# Sequence changes in a minibinder against DNA-3-methyladenine glycosylase I

Target, DNA-3-methyladenine glycosylase I from Chloroflexota: MDNHHHKTADEYLEMMSKAVFQAGMSRKVVESKWADTREAFSYFNTSFVSQMTEDDLDTLSNDKRVIRNRPKLDGIVHNARVIIDLISEFGSFELYLRSKTNFPSLVRDLRERFKFLGPQSAYFFLQSVGEEVPDHKSWTKSQM

Starting binder: VTPERRERKVRRIERHLSAAGELDDRLRRALRDYRRNGESHRRELRSALRAFGAMGRFLLAILEQA

Predicted starting complex, target first:
């Protein structure tokens, strides 16, 4: 049961959501609000987030502690559902991440499945969860 | 509060009880690990307690919504 080398669904959701908010915002601003954002999302419990309704998102959107971007909030709920589906299909999120042959194909697949996860956001998400990533300048140049 | 508004609040809270149950299970495991294995599991116990508390606060906000 305990797997020291693997992260939980909730940890993946949290780090992915952080990358989603960091797109188009100062990283410093996201960091300064993150403790409160984590609290508002019930520490990114995947089951809770995946079942959030429009009324729940309205409640969250009125929370001054949360970064108020309704499309991204909707996207995070979608992303939680995708994580659950991928864990069901592959047995774990790590197995899903390791199912792709190379880094560009992994990023392409993440972008197809997840909302608001562009090439840079996917890079930072993967780095934050301990996956091997190429040199960032090389990656950025390859996406131009 | 109208009966319809009350029922909507109840349904919202009920929708999240499965997730609350998962957080309860996580907390019970964290307590067991802390008791059995000591301070090396304190960080997870703290995390489990915080997640449990945050869920309660969100559900209470549903109830208190005007």

All structures and binding outcomes here were predicted, not measured.

1. The Ser47Arg/Gln65Glu mutant showed a predicted gain in affinity over the starting binder and became the reference. Ser47 had made no steady contact, whereas Arg47 formed a salt bridge with target Glu14 and hydrogen-bonded to the target Tyr43 backbone, despite lying near target Arg38. Glu65 turned a marginal contact with target Thr59 into a hydrogen bond, and binder Arg26 paired with target Asp10. Either change could have been responsible.

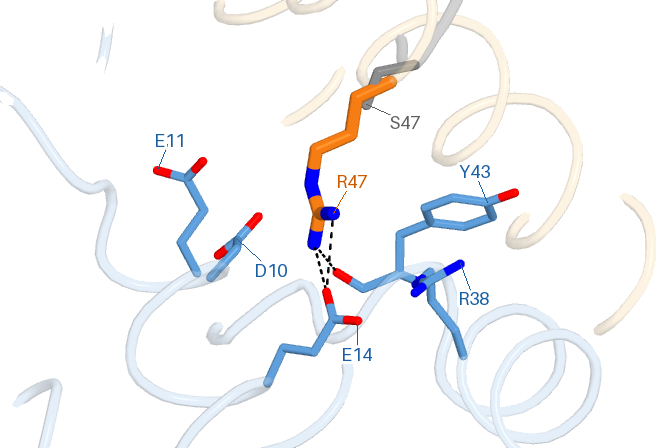
Ser47Arg near target Glu14, Arg38 and Tyr43, with the old side chain gray, the new one orange and target residues blue. Here and below, any dashes link polar atoms that lie close in one sampled model; a bond that most other predictions lack is treated as absent in the text.

2. With His16Phe, the target was predicted to be held more tightly, and the change was kept. Phe16 traded the histidine's hydrogen bond to target Asp56 for packing and still lay against target Phe48, Gln51 and Met52. A nonpolar ring probably suited this largely hydrophobic patch better. Binder Arg15 also gained a salt bridge with Asp56.

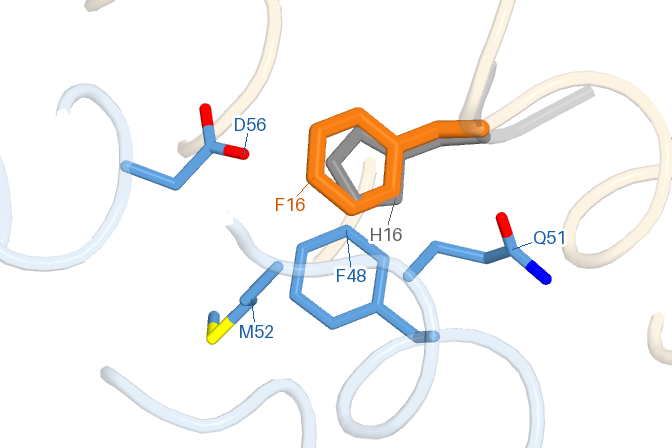
His16Phe with target Phe48, Gln51, Met52 and Asp56.

3. Ala19Tyr/Leu23Ser/Ala54Ser gave a far looser predicted binder than the reference, with no reliable placement. Ala19 had sat against target Ser47 and Phe48, and Ala54 against target Glu39, Ser42 and Tyr43, while Leu23 only grazed target Asn45. Tyrosine may have been too bulky for the first site, although no change was isolated.

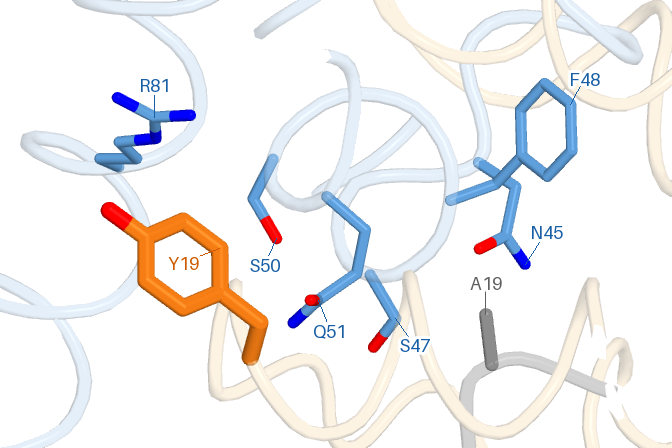
Ala19Tyr overlaid on the reference pose, near target Ser47, Phe48 and Gln51.

4. Glu22Leu was predicted to be strongly destabilizing for binding, and the complex could not be modelled with confidence. Glu22 had hydrogen-bonded to target Asn45. A leucine side chain cannot do so, which suggested that this polar contact mattered.

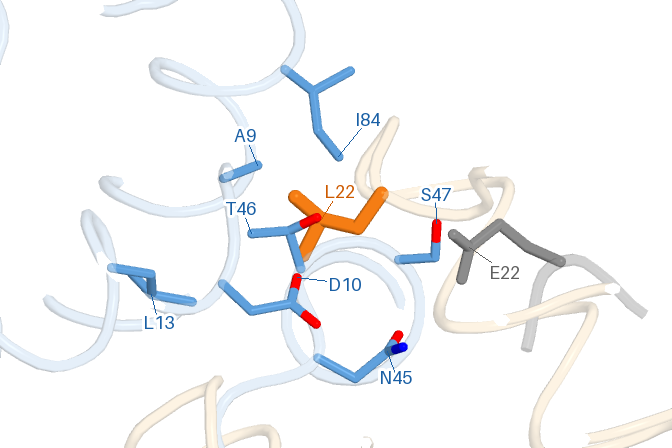
Glu22Leu overlaid on the reference pose, near target Asn45, Thr46 and Ser47.

5. Arg12Gln/Arg15Tyr was expected to lower affinity greatly. Both arginines had formed salt bridges with target Asp56, with Arg12 also hydrogen-bonding to target Asp55 and Thr59, and Arg15 to target Gln51 and Thr53. The mutant docked differently, placing Gln12 at target Ser88 and Tyr15 against target Ile87 and Ser92. Losing two positive charges probably released the binder from the acidic patch.

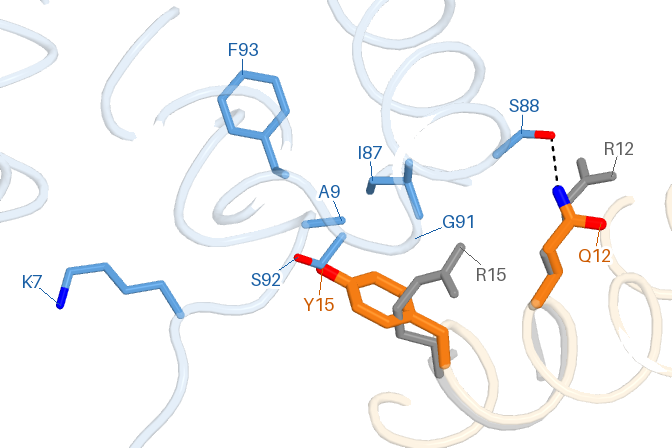
Arg12Gln and Arg15Tyr, with the earlier binder overlaid on the mutant pose, near target Ile87, Ser88 and Ser92.

6. Modelled with the target, the Arg47Ile/Phe58His mutant appeared a much weaker binder. Ile47 kept none of the arginine's contacts, including the salt bridge to target Glu14. Phe58 had packed against target Phe48, Met52, Asp56, Thr59 and Leu60, whereas the smaller, more polar His58 packed only against Phe48 and hydrogen-bonded to Asp56. Both losses plausibly contributed.

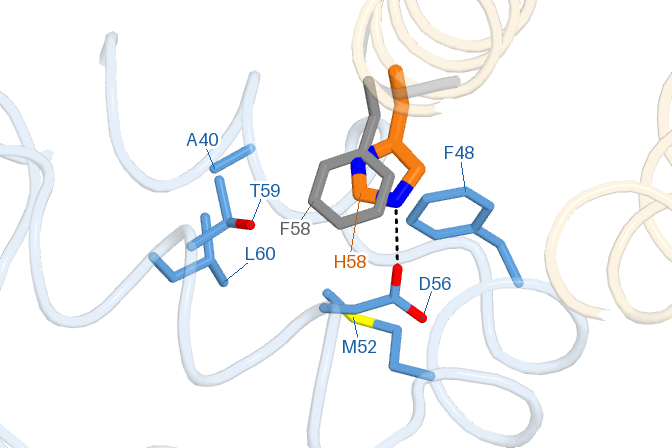
Phe58His with target Phe48, Met52, Asp56, Thr59 and Leu60.

7. The Ala51Met/Met55Gln mutant showed a large predicted loss in affinity, and its position on the target was uncertain. Ala51 had lain against target Tyr43, while Met55 packed against target Phe48 and made a backbone hydrogen bond to target Ser42. Crowding at the first site or added polarity at the second could have been the cause.

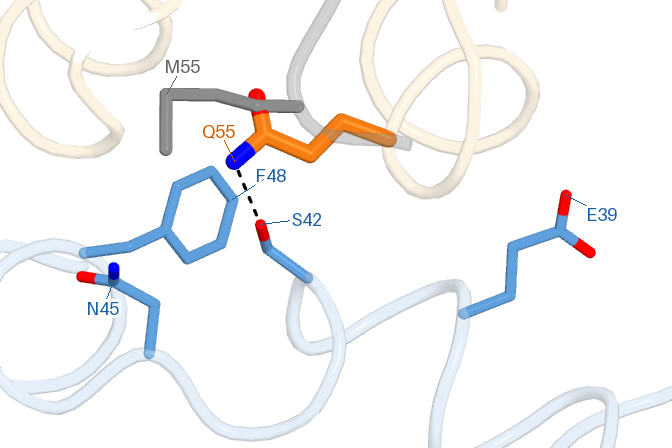
Met55Gln with target Ser42, Asn45 and Phe48.

8. With Ser18Ala/Met55Thr/Phe58Arg, the target was predicted to be held far more weakly, and no dependable arrangement emerged. Ser18 had only brushed target Gln51, but Met55 and Phe58 had both covered target Phe48. A short polar residue and a charged one were probably poor substitutes on that aromatic surface.

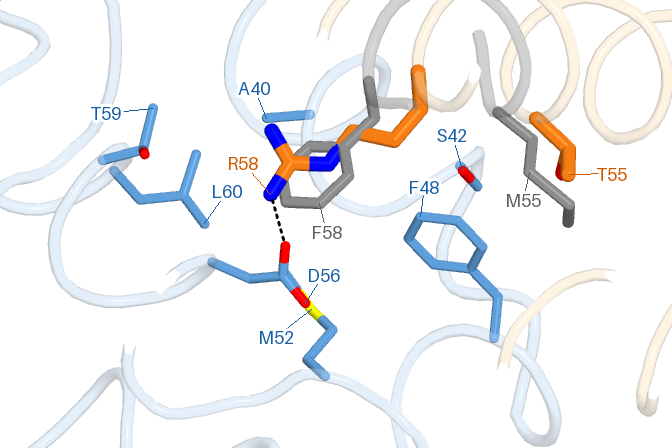
Phe58Arg and Met55Thr with target Phe48, Met52 and Leu60.

9. Glu22Arg gave a looser predicted binder than the reference. Arg22 hydrogen-bonded to target Ser47 instead of Asn45, and the salt bridge between binder Arg8 and target Asp55 disappeared. Arginine cost less than leucine had, suggesting that polarity helped here and that glutamate supplied it best.

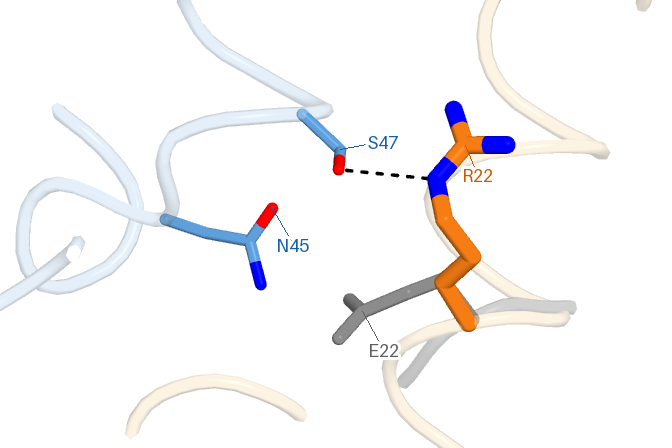
Glu22Arg with target Asn45 and Ser47.

10. Phe16Arg/Arg26Gln/Ala61Thr was predicted to be strongly destabilizing for binding and yielded no trustworthy complex. It put a charge where Phe16 had met target Phe48 and Met52, and removed the charge that paired Arg26 with target Asp10. These were likelier causes than the change at Ala61, which had no steady contact.

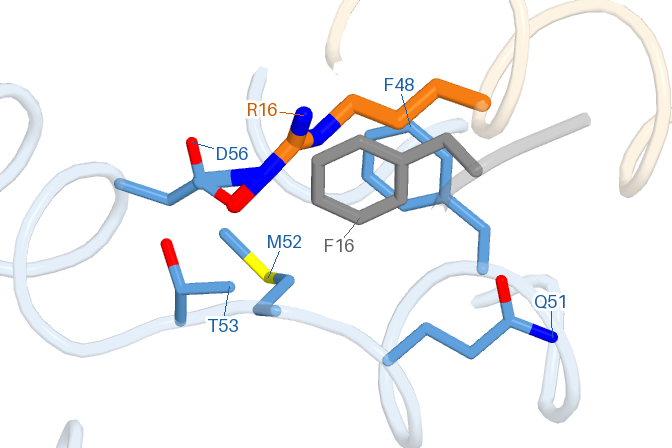
Phe16Arg with target Phe48, Gln51, Met52 and Asp56.

11. Asp24Ala/Arg50Tyr/Ala61Met was expected to raise affinity, and all three changes were carried forward. Tyr50 packed against target Tyr43 as the arginine had, perhaps more favorably as one aromatic ring on another. Met61 just reached target Thr59, Asp63 and Arg65, and position 24 stayed clear of the target. The individual contributions were not separated.

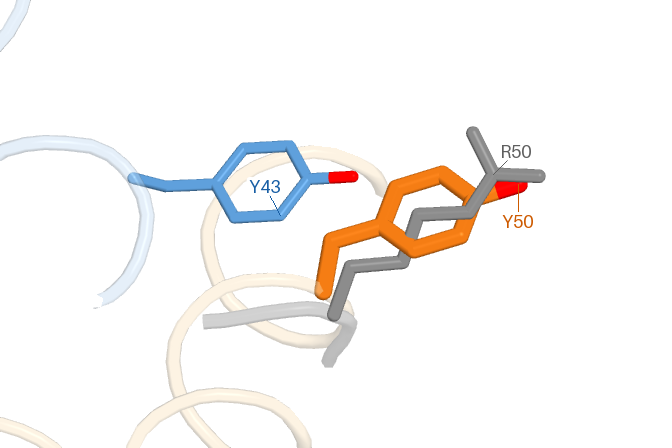
Arg50Tyr with target Tyr43.

12. The modelled Met55Ser/Phe58Ile/Leu59Trp mutant appeared a much weaker binder and could not be placed reliably. Met55 had packed against target Asn45 and Phe48, Phe58 had spanned the patch from target Phe48 to Leu60, and Leu59 had skimmed Phe48. The two smaller side chains probably left gaps that the neighboring tryptophan could not fill.

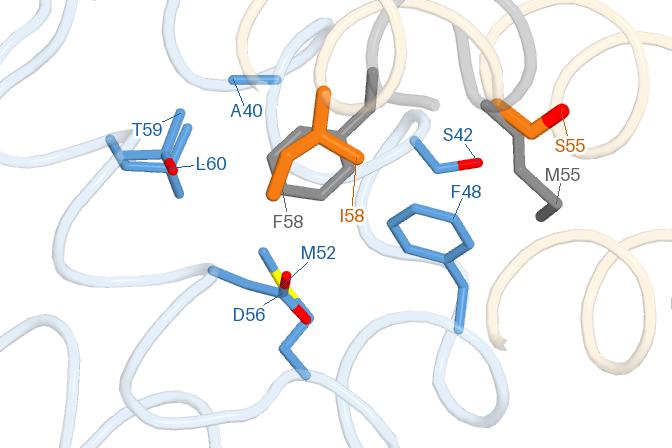
Phe58Ile and Met55Ser with target Phe48, Met52 and Leu60.

13. The Arg8Lys/Arg12Thr/Arg15Ala/Arg57Lys mutant showed a large predicted loss in affinity, with no well-defined binding mode. All four arginines had formed salt bridges: Arg8 with target Asp55, Arg12 and Arg15 with target Asp56, and Arg57 with target Glu39. The lysines preserved charge, so suspicion fell mainly on the short, neutral residues at 12 and 15.

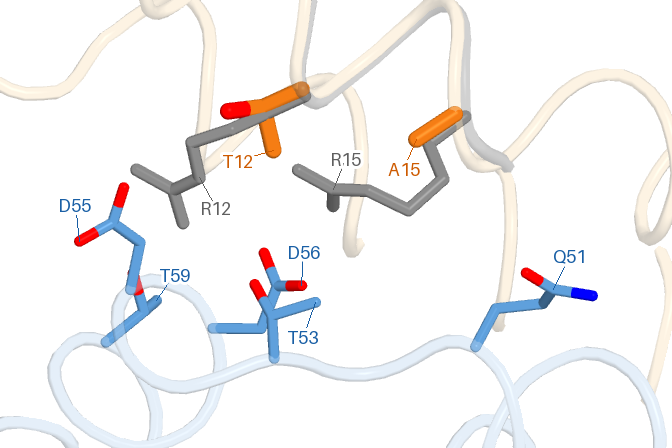
Arg12Thr and Arg15Ala overlaid on the reference pose, near target Thr53, Asp55, Asp56 and Thr59.

14. With Phe16Asn/Ala19Lys/Met55Tyr/Arg57Tyr, the target was predicted to be held far more weakly, and the docking was unresolved. Three of the replaced residues had packed around target Phe48, and Arg57 had paired with target Glu39. Added polarity and bulk around Phe48, or the loss of that charge pair, could each have been responsible.

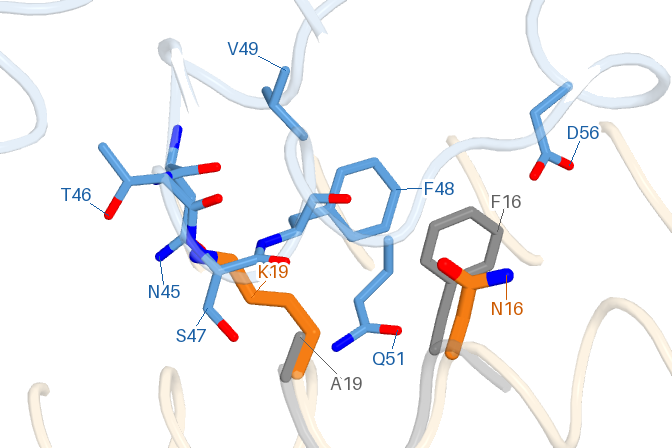
Phe16Asn and Ala19Lys overlaid on the reference pose, near target Ser47, Phe48 and Gln51.

15. Ala19Val/Arg57Lys gave a looser predicted binder than the reference. Val19 still met target Ser47 and Phe48, and Lys57 still paired with target Glu39. Packing shifted elsewhere, with binder Arg15, Ala54 and Met55 each losing a contact while Leu23 and Met61 gained. The branched valine may have nudged the binder aside, but an effect of the lysine was not excluded.

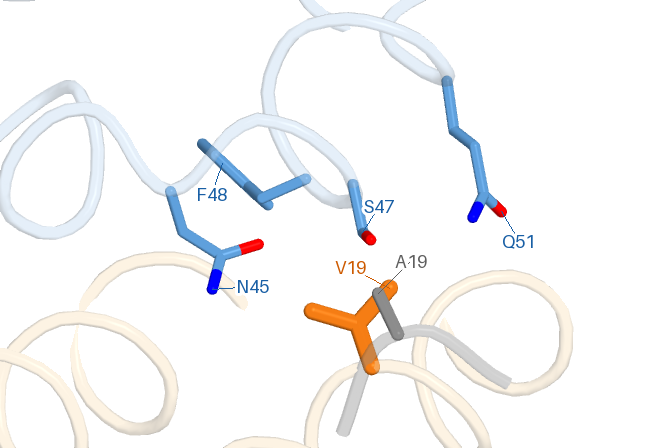
Ala19Val with target Ser47 and Phe48.

16. Ser18Tyr/Arg43Tyr was predicted to be about neutral for binding and was not kept. Tyr18 grazed target Ser47 rather than Gln51, and binder Tyr43 replaced the arginine's salt bridge to target Glu11 with a hydrogen bond. Both positions seemed tolerant, unless their effects cancelled.

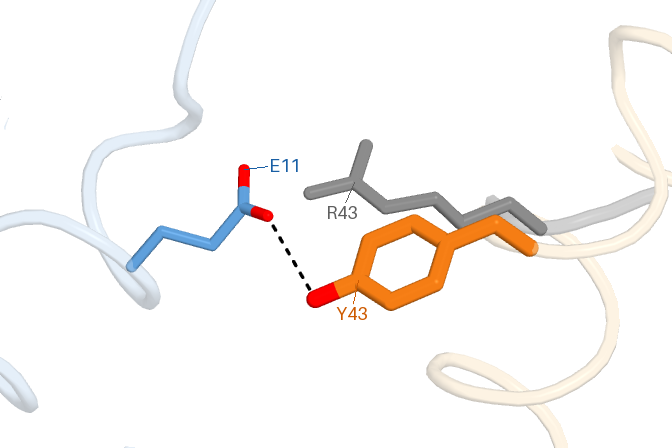
Arg43Tyr with target Glu11.

17. Leu23Asn/Leu27Ile/Arg42Ala/Phe52Leu was expected to raise affinity and became the reference. Position 23 remained in slight contact with target Asn45, and the other three had no steady contact before or after. Binder Leu59 now packed against target Phe48, perhaps through an adjustment of the helices, but the changed residues' own contacts did not explain the gain.

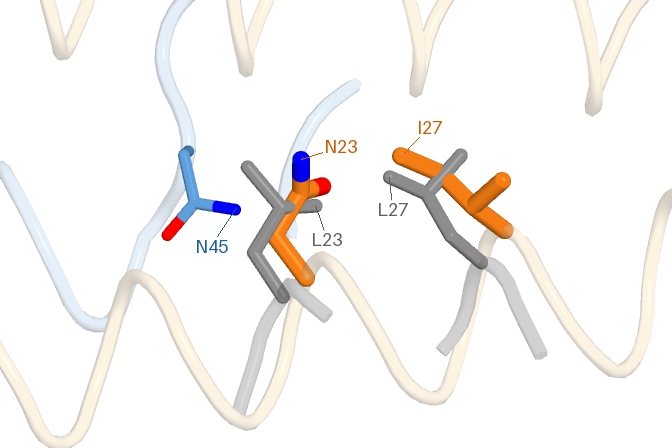
Leu23Asn and Leu27Ile with target Asn45.

18. Modelled with the target, the Arg12Gln mutant appeared a much weaker binder. Gln12 still packed against target Asp55 and hydrogen-bonded to Asp56, but lost the salt bridge and the hydrogen bonds to the Asp55 backbone and target Thr59. Binder Arg8 also lost its salt bridge to Asp55. This single change suggested that the site needed arginine's charge and reach.

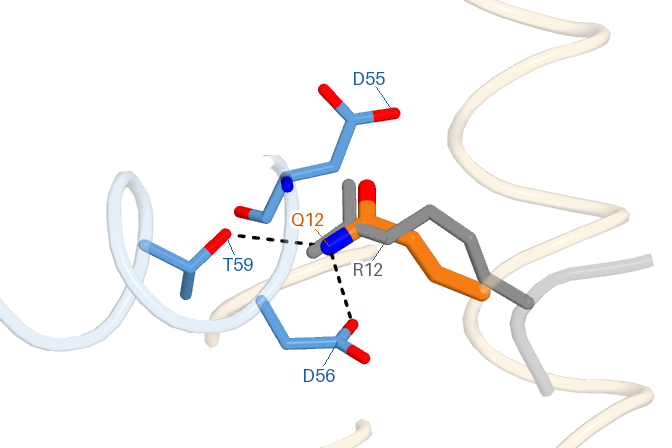
Arg12Gln with target Asp55, Asp56 and Thr59.

19. The Ile62Gly mutant showed a large predicted loss in affinity. Ile62 had only brushed target Asp56, so losing that contact hardly explained the result. Glycine may have loosened the second helix or its packing against the first, as binder Leu59 stopped packing against target Phe48, and binder Arg12 against target Asp55.

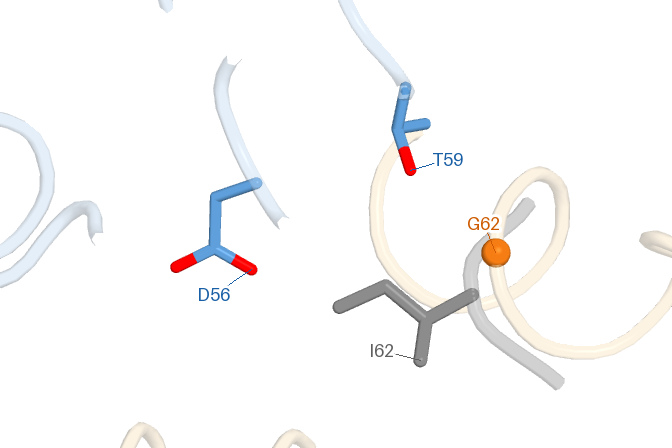
Ile62Gly with target Asp56 and Thr59.

Mutant 17 was the best design overall, combining the changes from mutants 1, 2, 11 and 17. It had a confidently modelled interface and was predicted to bind far better than the starting binder.

Final binder: VTPERRERKVRRIERFLSAAGENADRIRRALRDYRRNGESHARELRRALYALGAMGRFLLMILEEA

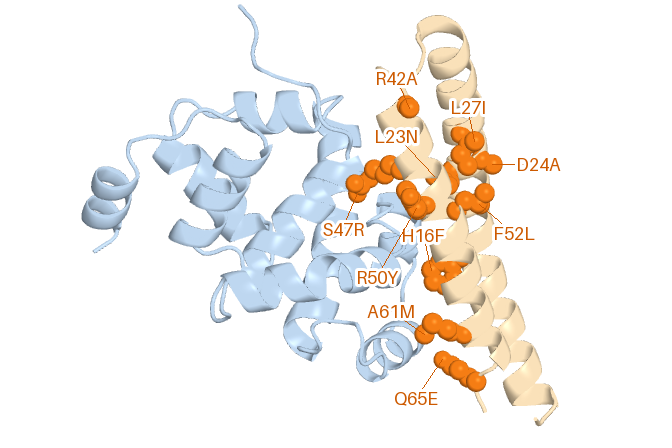
The final complex, with the target pale blue, the binder pale orange and side chains that differ from the start as orange spheres.

The predictions favored a hydrophobic center over target Phe48 and Met52, built from binder Phe16, Met55 and Phe58, with small alanines at 19 and 54 and Tyr50 against target Tyr43. Around it they favored positive charges facing the target's acidic residues, most clearly Arg12 at Asp56, supported by Arg15 at Asp56, Arg8 at Asp55, Arg26 at Asp10, Arg47 at Glu14 and Arg57 at Glu39. Binder Glu22 and Glu65 supplied hydrogen bonds to target Ser47 and Thr59 in the final model. The predictions disfavored neutral residues at 12, leucine or arginine at 22, and glycine at 62. They also argued against polar or smaller residues in the center and anything larger than alanine at 19, although that evidence came mostly from combined changes.